Side chains of a nanobody against a bacterial YCII-related domain-containing protein

The target is a bacterial YCII-related domain-containing protein: MFIANLTYVKEISEVDRFINEHNAFLDRFYAADKFICSGRKVPRTGGIILINAKDRTELDEIIAQDPFFQNGVAKYEIIEFAPTKFAPEFWRLFGE

The starting nanobody, numbered sequentially along its chain, was: QVQLQESGGGLVQAGGSLRLSCAASGSPLAKKPVTWYRQAPGKQREWVATMFSSGSIYYASSVEGRFTLSRDNAKNTVYLQMNSLKPEDTAVYYCNLFDGLRFYWGQGTQVTVSS

Predicted structure:
């Protein structure tokens, strides 16, 4: 399982030019059961995506679909972890 | 140098079919994600479909069930079979390759669906 830590590297006004396309990207991978949850960091310096990708190759291909990555407005930092405990509702959301 | 060439666009009546091709030179398409986008005049570029290196395929909801993405590694070509075409599908269609570092775009091919 992966945590994607997005950090904006452009002004918020530039980031907002792609927000609708970025939200469409998020919806795409929620529908494919790859994204578990996501949100803006507080303060708004970027965002976090919790991703259930098969491996790093799939993860990198998913990231490449993000308009924020494609247009160079956010930088991705990846943390991989092996989950060993779950809240019961959380386990049911991604099925493994 | 990596180059992508789209072809197969044209004029077709609503309900008709077209098959778009994206041929690559300078890089194999195998084991790399390939994406189709489309852009109608005055509109933002819209994602259509993506094939990942694994062979997993994702479609936009507006085209799912009508469009089929496939790959022929021997010809280094990706195909977008477009069936049950609608006037709303009228756009320039672009293929895109990500090699892990850079994005490559074709020149686009025009699809026009008349009612």
């Amino acid at each position: 399982m992966f945590i994607a830590n997005l950090t904006y590297v452009k002004e918020i006004s530039e980031v907002d030019r792609f927000i609708n396309e970025h939200n469409a990207f998020l919806d795409r991978f929620y529908a494919a059961d790859k994204f578990i949850c996501s949100g803006r960091k507080v303060p708004r310096t970027g965002g976090i995506i919790l991703i259930n990708a098969k491996d790093r190759t799939e993860l990198d291909e998913i990231i490449a679909q993000d308009p924020f990555f494609q247009n160079g407005v956010a930088k991705y930092e990846i943390i991989e972890f092996a989950p060993t405990k779950f809240a019961p509702e959380f386990w049911r959301l991604f099925g493994e | 140098q990596v180059q992508l060439q789209e072809s197969g666009g044209g004029l077709v009546q609503a309900g008709g079919s077209l098959r778009l091709s994206c041929a690559a030179s300078g890089s194999p398409l195998a084991k790399k994600p390939v994406t189709w986008y489309r852009q109608a005049p005055g509109k933002q570029r819209e994602w259509v479909a993506t094939m990942f290196s694994s062979g997993s395929i994702y479609y936009a909801s507006s085209v799912e069930g009508r469009f089929t993405l496939s790959r022929d590694n021997a010809k280094n070509t990706v195909y977008l079979q477009m069936n049950s075409l609608k006037p709303e599908d009228t756009a320039v269609y672009y293929c895109n390759l990500f090699d892990g570092l850079r994005f490559y775009w074709g020149q686009g091919t025009q699809v026009t669906v008349s009612s």

Every structure here was predicted, and every statement about binding comes from those predictions, with nothing measured.

The first mutant changed F to Y at position 103, in the nanobody's CDR3, and ranked far worse than the starting design. F103 had rested against the target's A64, F69 and Q70, whereas the tyrosine version could not be placed reliably on the target. The added hydroxyl may have been hard to accommodate on this partly nonpolar patch.

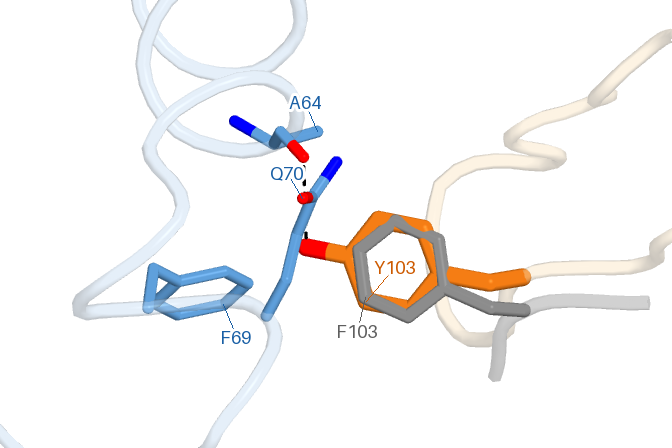
F to Y at position 103, with the old side chain in gray, the new one in orange and target residues A64, F69 and Q70 in blue. Dashes in these pictures mark polar contacts in a single prediction; only those that persist from model to model count as bonds in the text.

Next came F to D at position 52, in CDR2. Predicted binding was greatly reduced. The phenylalanine had lain among the target's F29, E58, E61, I62 and Q65, and with aspartate no dependable complex emerged. Removing a large hydrophobic ring and putting a negative charge near two glutamates were both plausible costs.

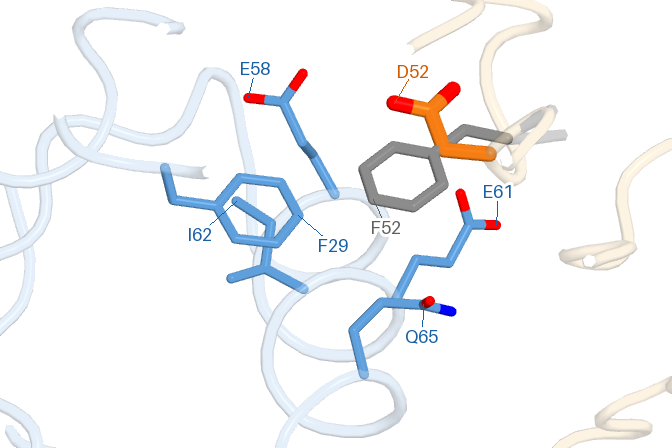
F to D at position 52, overlaid on the earlier pose with target F29, E58, E61, I62 and Q65.

K to A at position 32, in CDR1, was predicted to strengthen binding. Neither the lysine nor the alanine touched the target consistently, so the contacts did not explain the gain. This mutant became the current lead.

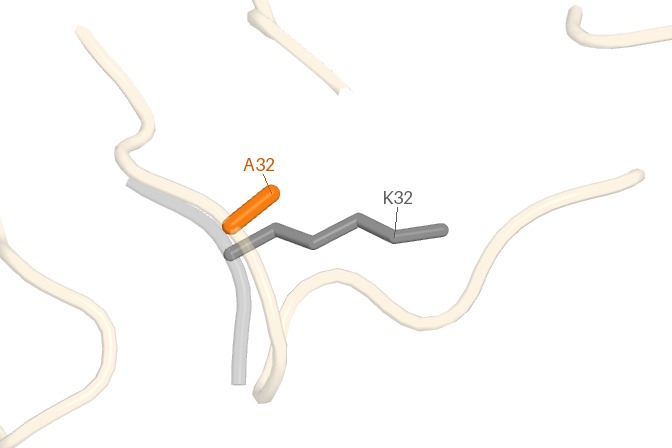
K to A at position 32, with no target residue near enough to show.

Two CDR2 substitutions followed, F to T at position 52 and Y to W at position 58, and the pair ranked far below the current lead. Y58 had been leaning on the target's F29 and A32, sharing F29 with the binder's F52. The mutant had no trustworthy docked structure. Threonine may have been too small to replace one ring, or tryptophan too bulky to replace the other.

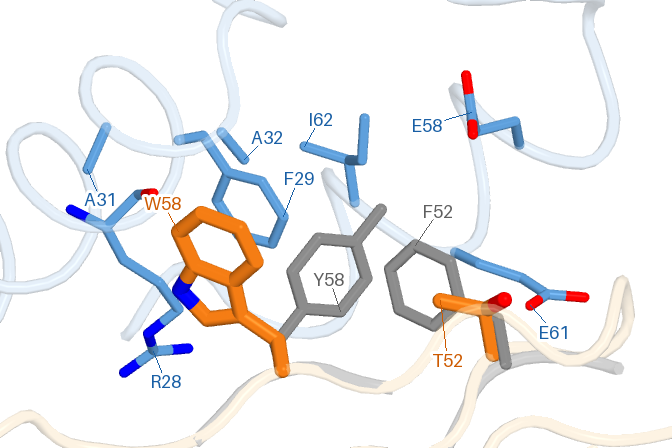
F to T at position 52 and Y to W at position 58, overlaid on the earlier pose near target F29, A32, E58 and I62.

Combining T to D at position 50, in CDR2, with F to W at position 98, in CDR3, was computed to be highly unfavorable. T50 had hydrogen-bonded to the target's Q65, and F98 had sat against A64 and F69. With a new charge at one site and a larger ring at the other, the binding mode became uncertain, and either change could have been responsible.

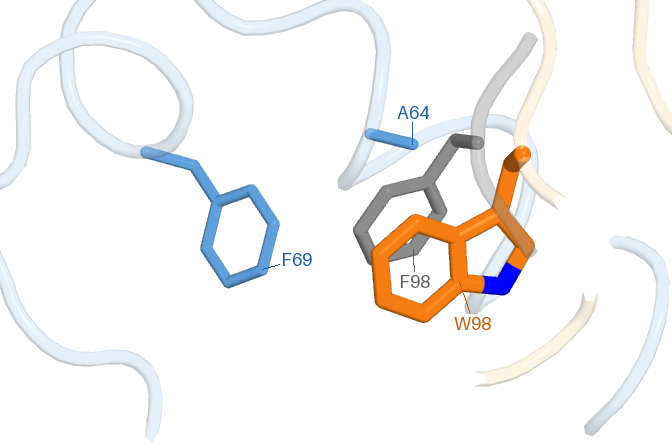
F to W at position 98, overlaid on the earlier pose with target A64 and F69.

With F to L at position 103, the nanobody was predicted to bind much worse. Leucine kept the side chain hydrophobic, yet no convincing arrangement replaced the ring's contacts with the target's A64, F69 and Q70. In the current lead as it then stood, nonpolar character alone was apparently not enough.

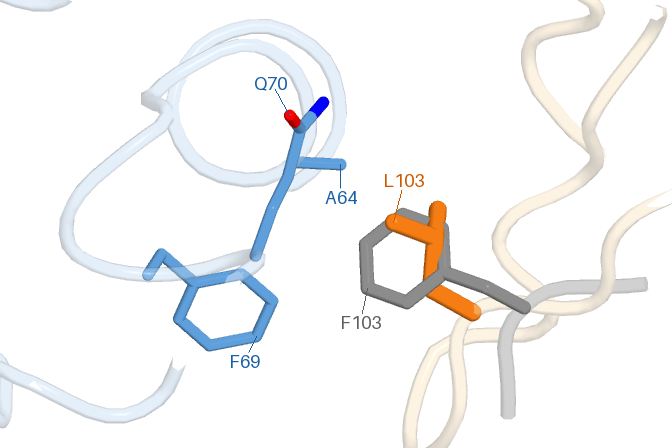
F to L at position 103, beside target A64, F69 and Q70.

Another mutant carried F to I at both position 52 and position 103. It ranked far worse, and its place on the target was unresolved. One ring had covered the target's F29 and I62, the other A64 and F69. Isoleucine is smaller and branches close to the backbone, so it may have fitted poorly at either site or both.

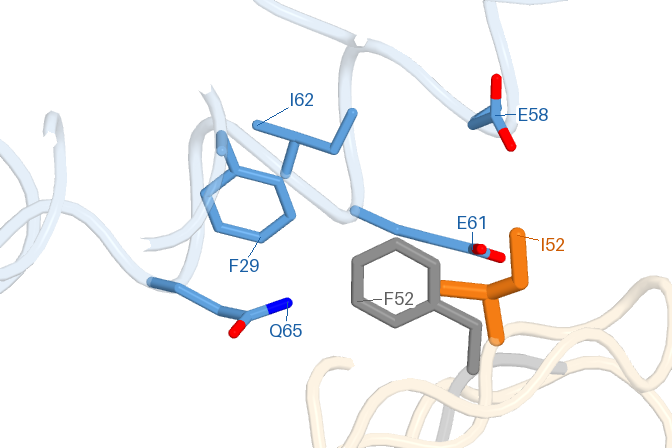
F to I at position 52, among target F29, E58, E61, I62 and Q65.

F to R at position 98 was predicted to weaken binding sharply. The ring's neighbors on the target, A64 and F69, were nonpolar and offered nothing to balance a positive charge, which may be why the arginine mutant found no settled position.

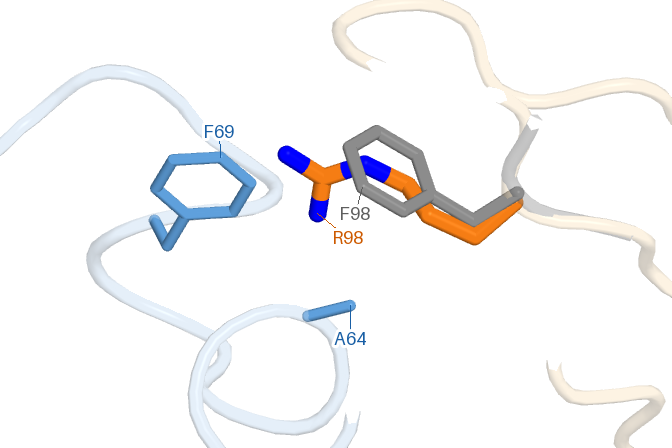
F to R at position 98, overlaid on the earlier pose with target A64 and F69.

The same site was then given F to L at position 98, and predicted binding fell a long way. Again the model could not dock the nanobody with confidence. Since leucine is uncharged, charge could not be the whole story at this position. The broad, flat shape of phenylalanine probably mattered against the target's A64 and F69.

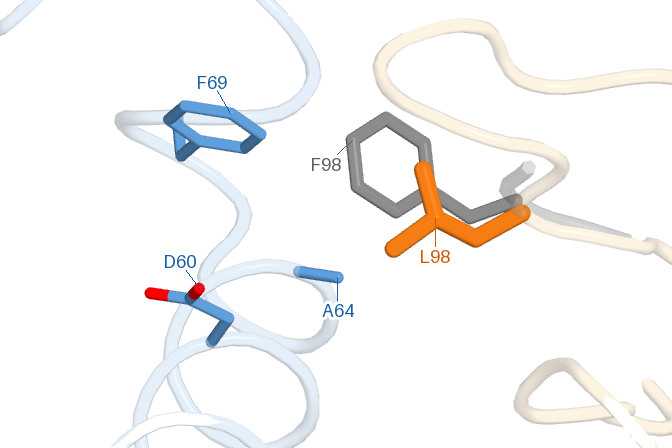
F to L at position 98, overlaid on the earlier pose with target D60, A64 and F69.

P to K at position 33, in CDR1, together with Y to H at position 58, ranked far worse. P33 had touched the target's E61, where a lysine might in principle have formed a salt bridge, but there was no reliable structure to support one. Histidine also offered a smaller, more polar ring to the target's F29 and A32.

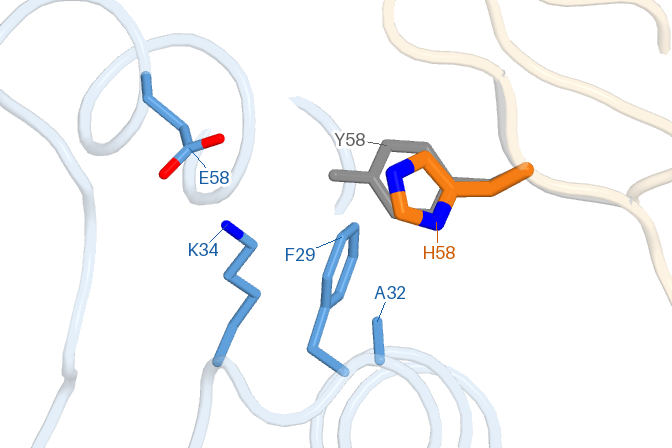
Y to H at position 58, overlaid on the earlier pose with target F29, A32, K34 and E58.

Pairing S to N at position 53, in CDR2, with F to Y at position 103 greatly reduced predicted binding. S53 had hydrogen-bonded to the target's E61, with the backbone also contributing, and the mutant's contacts could not be established. The tyrosine had already been very costly alone in the starting design, so this said little about asparagine.

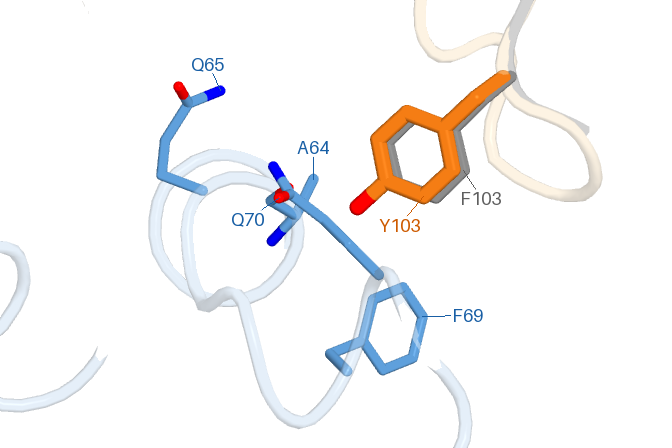
F to Y at position 103, overlaid on the earlier pose with target A64, Q65, F69 and Q70.

The next mutant had P to R at position 33 and Y to H at position 58, and it was predicted to bind far worse. As with lysine, a positive charge in place of the proline beside the target's E61 yielded no credible complex. Both mutants included H58, so the problem could have been the long basic side chains, the loss of tyrosine, or both.

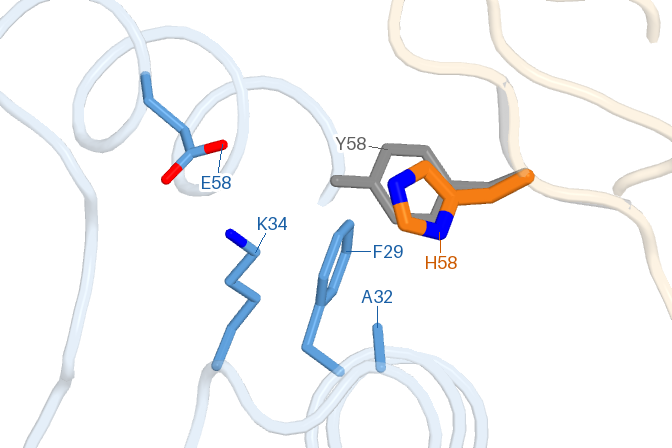
Y to H at position 58, overlaid on the earlier pose near target F29, A32, K34 and E58.

A to S at position 30, in CDR1, and Y to E at position 58 were together computed to be strongly unfavorable, leaving the docking in doubt. The binder's A30 had made no lasting contact, while Y58 had covered the target's F29 and A32. Trading that ring for a carboxylate looked like the likelier cause, although it was not tested alone.

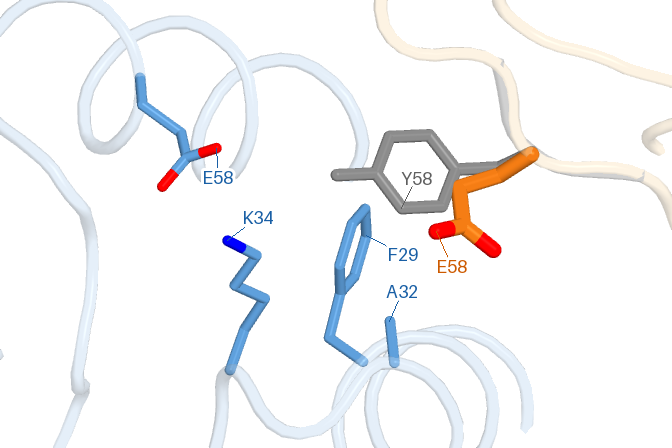
Y to E at position 58, overlaid on the earlier pose with target F29, A32, K34 and E58.

T to S at position 50 plus S to V at position 53 ranked well below the current lead, by a large margin. These residues had hydrogen-bonded to the target's Q65 and E61, respectively. Serine kept a hydroxyl but dropped a methyl group, and valine had no hydroxyl to offer the glutamate. Either loss might account for the absence of a well-defined complex.

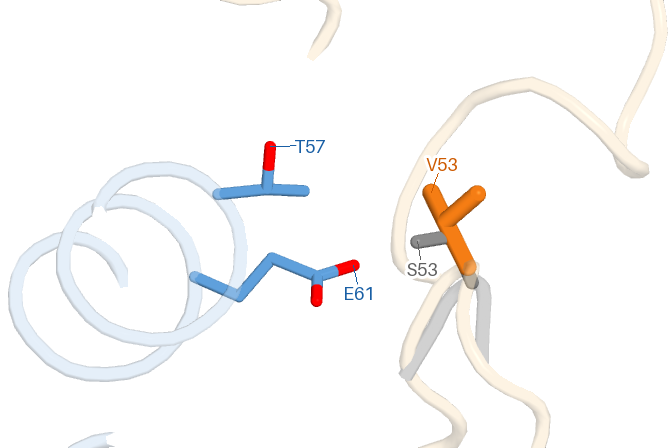
S to V at position 53, beside target T57 and E61.

P to A at position 33 was then combined with F to L at position 103, and predicted binding was greatly improved. A33 still touched the target's E61, and L103 met A64, F69 and Q70 just as the phenylalanine had. The differences appeared elsewhere. In the binder's framework, Q44 came against the target's E21, and R45 gained a salt bridge to E21 and a hydrogen bond to Q70. Meanwhile, the binder's T35 lost its hydrogen bond to Q65, F52 lost contact with Q65, and Y58 came away from F29.

Leucine alone had ranked far worse in the same background, so its effect depended on position 33. One reading is that replacing the rigid proline let the nanobody settle a little differently and engage its framework. Alanine was never tried alone, so whether it needed the leucine stayed unknown. The double mutant became the current lead.

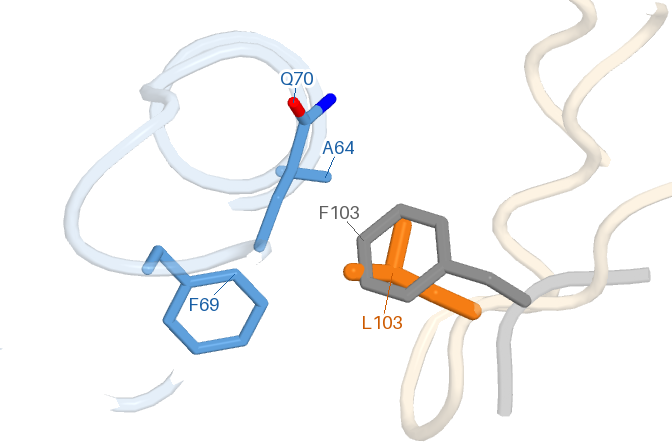
F to L at position 103, shown with target A64, F69 and Q70.

From there, S to E at position 53 with L back to F at position 103 was predicted to weaken binding severely. The serine's hydrogen bonding to the target's E61 and the leucine's contacts with A64, F69 and Q70 gave way to an uncertain fit. A glutamate facing E61 would be expected to repel it, though the restored ring may also have been a poor match for this lead.

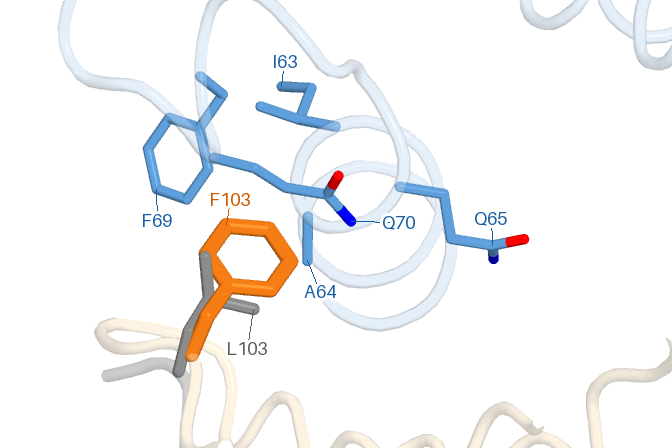
L to F at position 103, overlaid on the earlier pose with target I63, A64, Q65, F69 and Q70.

T to H at position 35, in CDR1, accompanied by T to D at position 50, ranked far worse. Locally the new contacts looked attractive. T35 had only grazed the target's Q65, whereas H35 pressed against it and formed a hydrogen bond. D50 exchanged the threonine's bond to Q65 for a salt bridge with R28. However, the binder's Y37 switched its hydrogen bonding from Q70 to R28 and Q65, R45 lost its salt bridge to E21, and L103 left A64. The new polar pairs seemed to have come at the expense of more valuable ones.

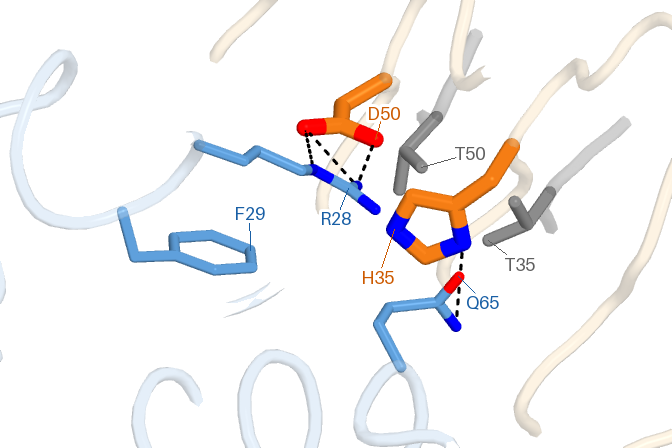
T to H at position 35 and T to D at position 50, with target R28, F29 and Q65.

A CDR3 mutant with N to G at position 96 and F to L at position 98 was computed to be very unfavorable, and no clear binding mode was found. In the current lead, N96 only brushed the target's Q70, while F98 now lay against D60, E61 and A64. Glycine may have loosened the loop, but leucine's earlier result made the missing ring a reasonable suspect.

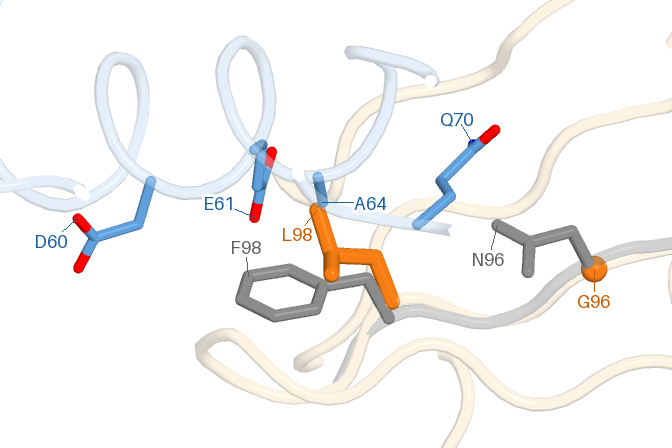
N to G at position 96 and F to L at position 98, overlaid on the earlier pose with target D60, E61, A64 and Q70.

S to D at position 56, in CDR2, with L to G at position 101, in CDR3, was predicted to bind better. S56 had made no regular contact, but D56 formed a salt bridge with the target's K54, despite also lying near the negatively charged E58. Position 101 had no persistent contact before or after, and the binder's R45 added packing against E21. The new salt bridge was a plausible source of the gain, although the two substitutions were not separated. Both were kept.

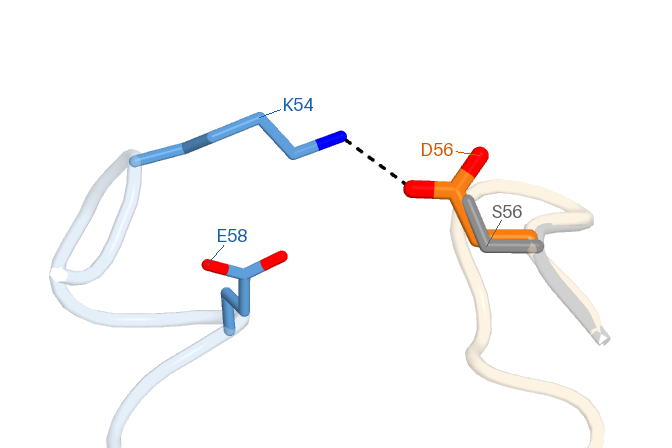
S to D at position 56, with target K54 and E58.

That mutant was the best design overall, ranking far above the start with a confidently predicted interface. It carried A32, A33, D56, G101 and L103, and its sequence was: QVQLQESGGGLVQAGGSLRLSCAASGSPLAKAAVTWYRQAPGKQREWVATMFSSGDIYYASSVEGRFTLSRDNAKNTVYLQMNSLKPEDTAVYYCNLFDGGRLYWGQGTQVTVSS

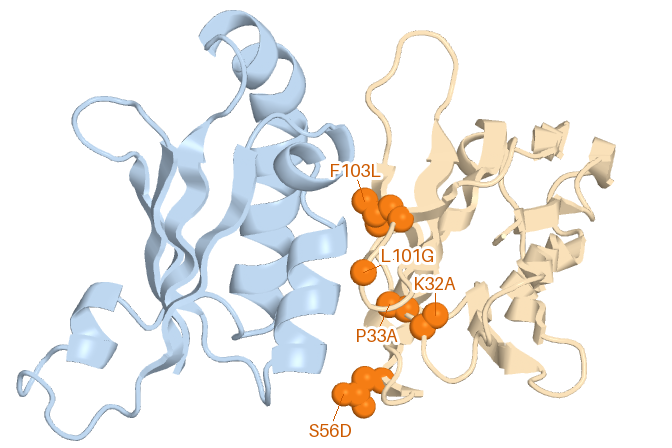
The final complex, with the target in pale blue, the binder in pale orange and side chains that differ from the start as orange spheres.

Against this largely helical surface, the predictions favor a few hydrophobic side chains supported by short polar ones. They favor phenylalanine at binder position 52, over the target's F29, E58, E61 and I62, and at position 98, over D60, E61 and A64. Position 103 covers A64, F69 and Q70, and leucine was favored there only alongside alanine at position 33. The small hydroxyl-bearing residues T50 and S53 supply hydrogen bonds to the target's Q65 and E61, and an aspartate at position 56 can reach K54 at the edge.

The modelled interface also relies on the nanobody's framework. Y37, R45 and W105 meet the target's Q70, Q44 lies against N20 and E21, R45 pairs its positive charge with E21, and W47 rests on R28.

The predictions argue against aspartate at position 52, arginine or leucine at 98, and tyrosine at 103. More tentatively, because these came only in pairs, they disfavor long basic residues at 33 and replacements for T50, S53 or Y58. They also suggest judging a new hydrogen bond or salt bridge by what happens across the whole interface, especially to the framework's contacts with the target's E21 and Q70.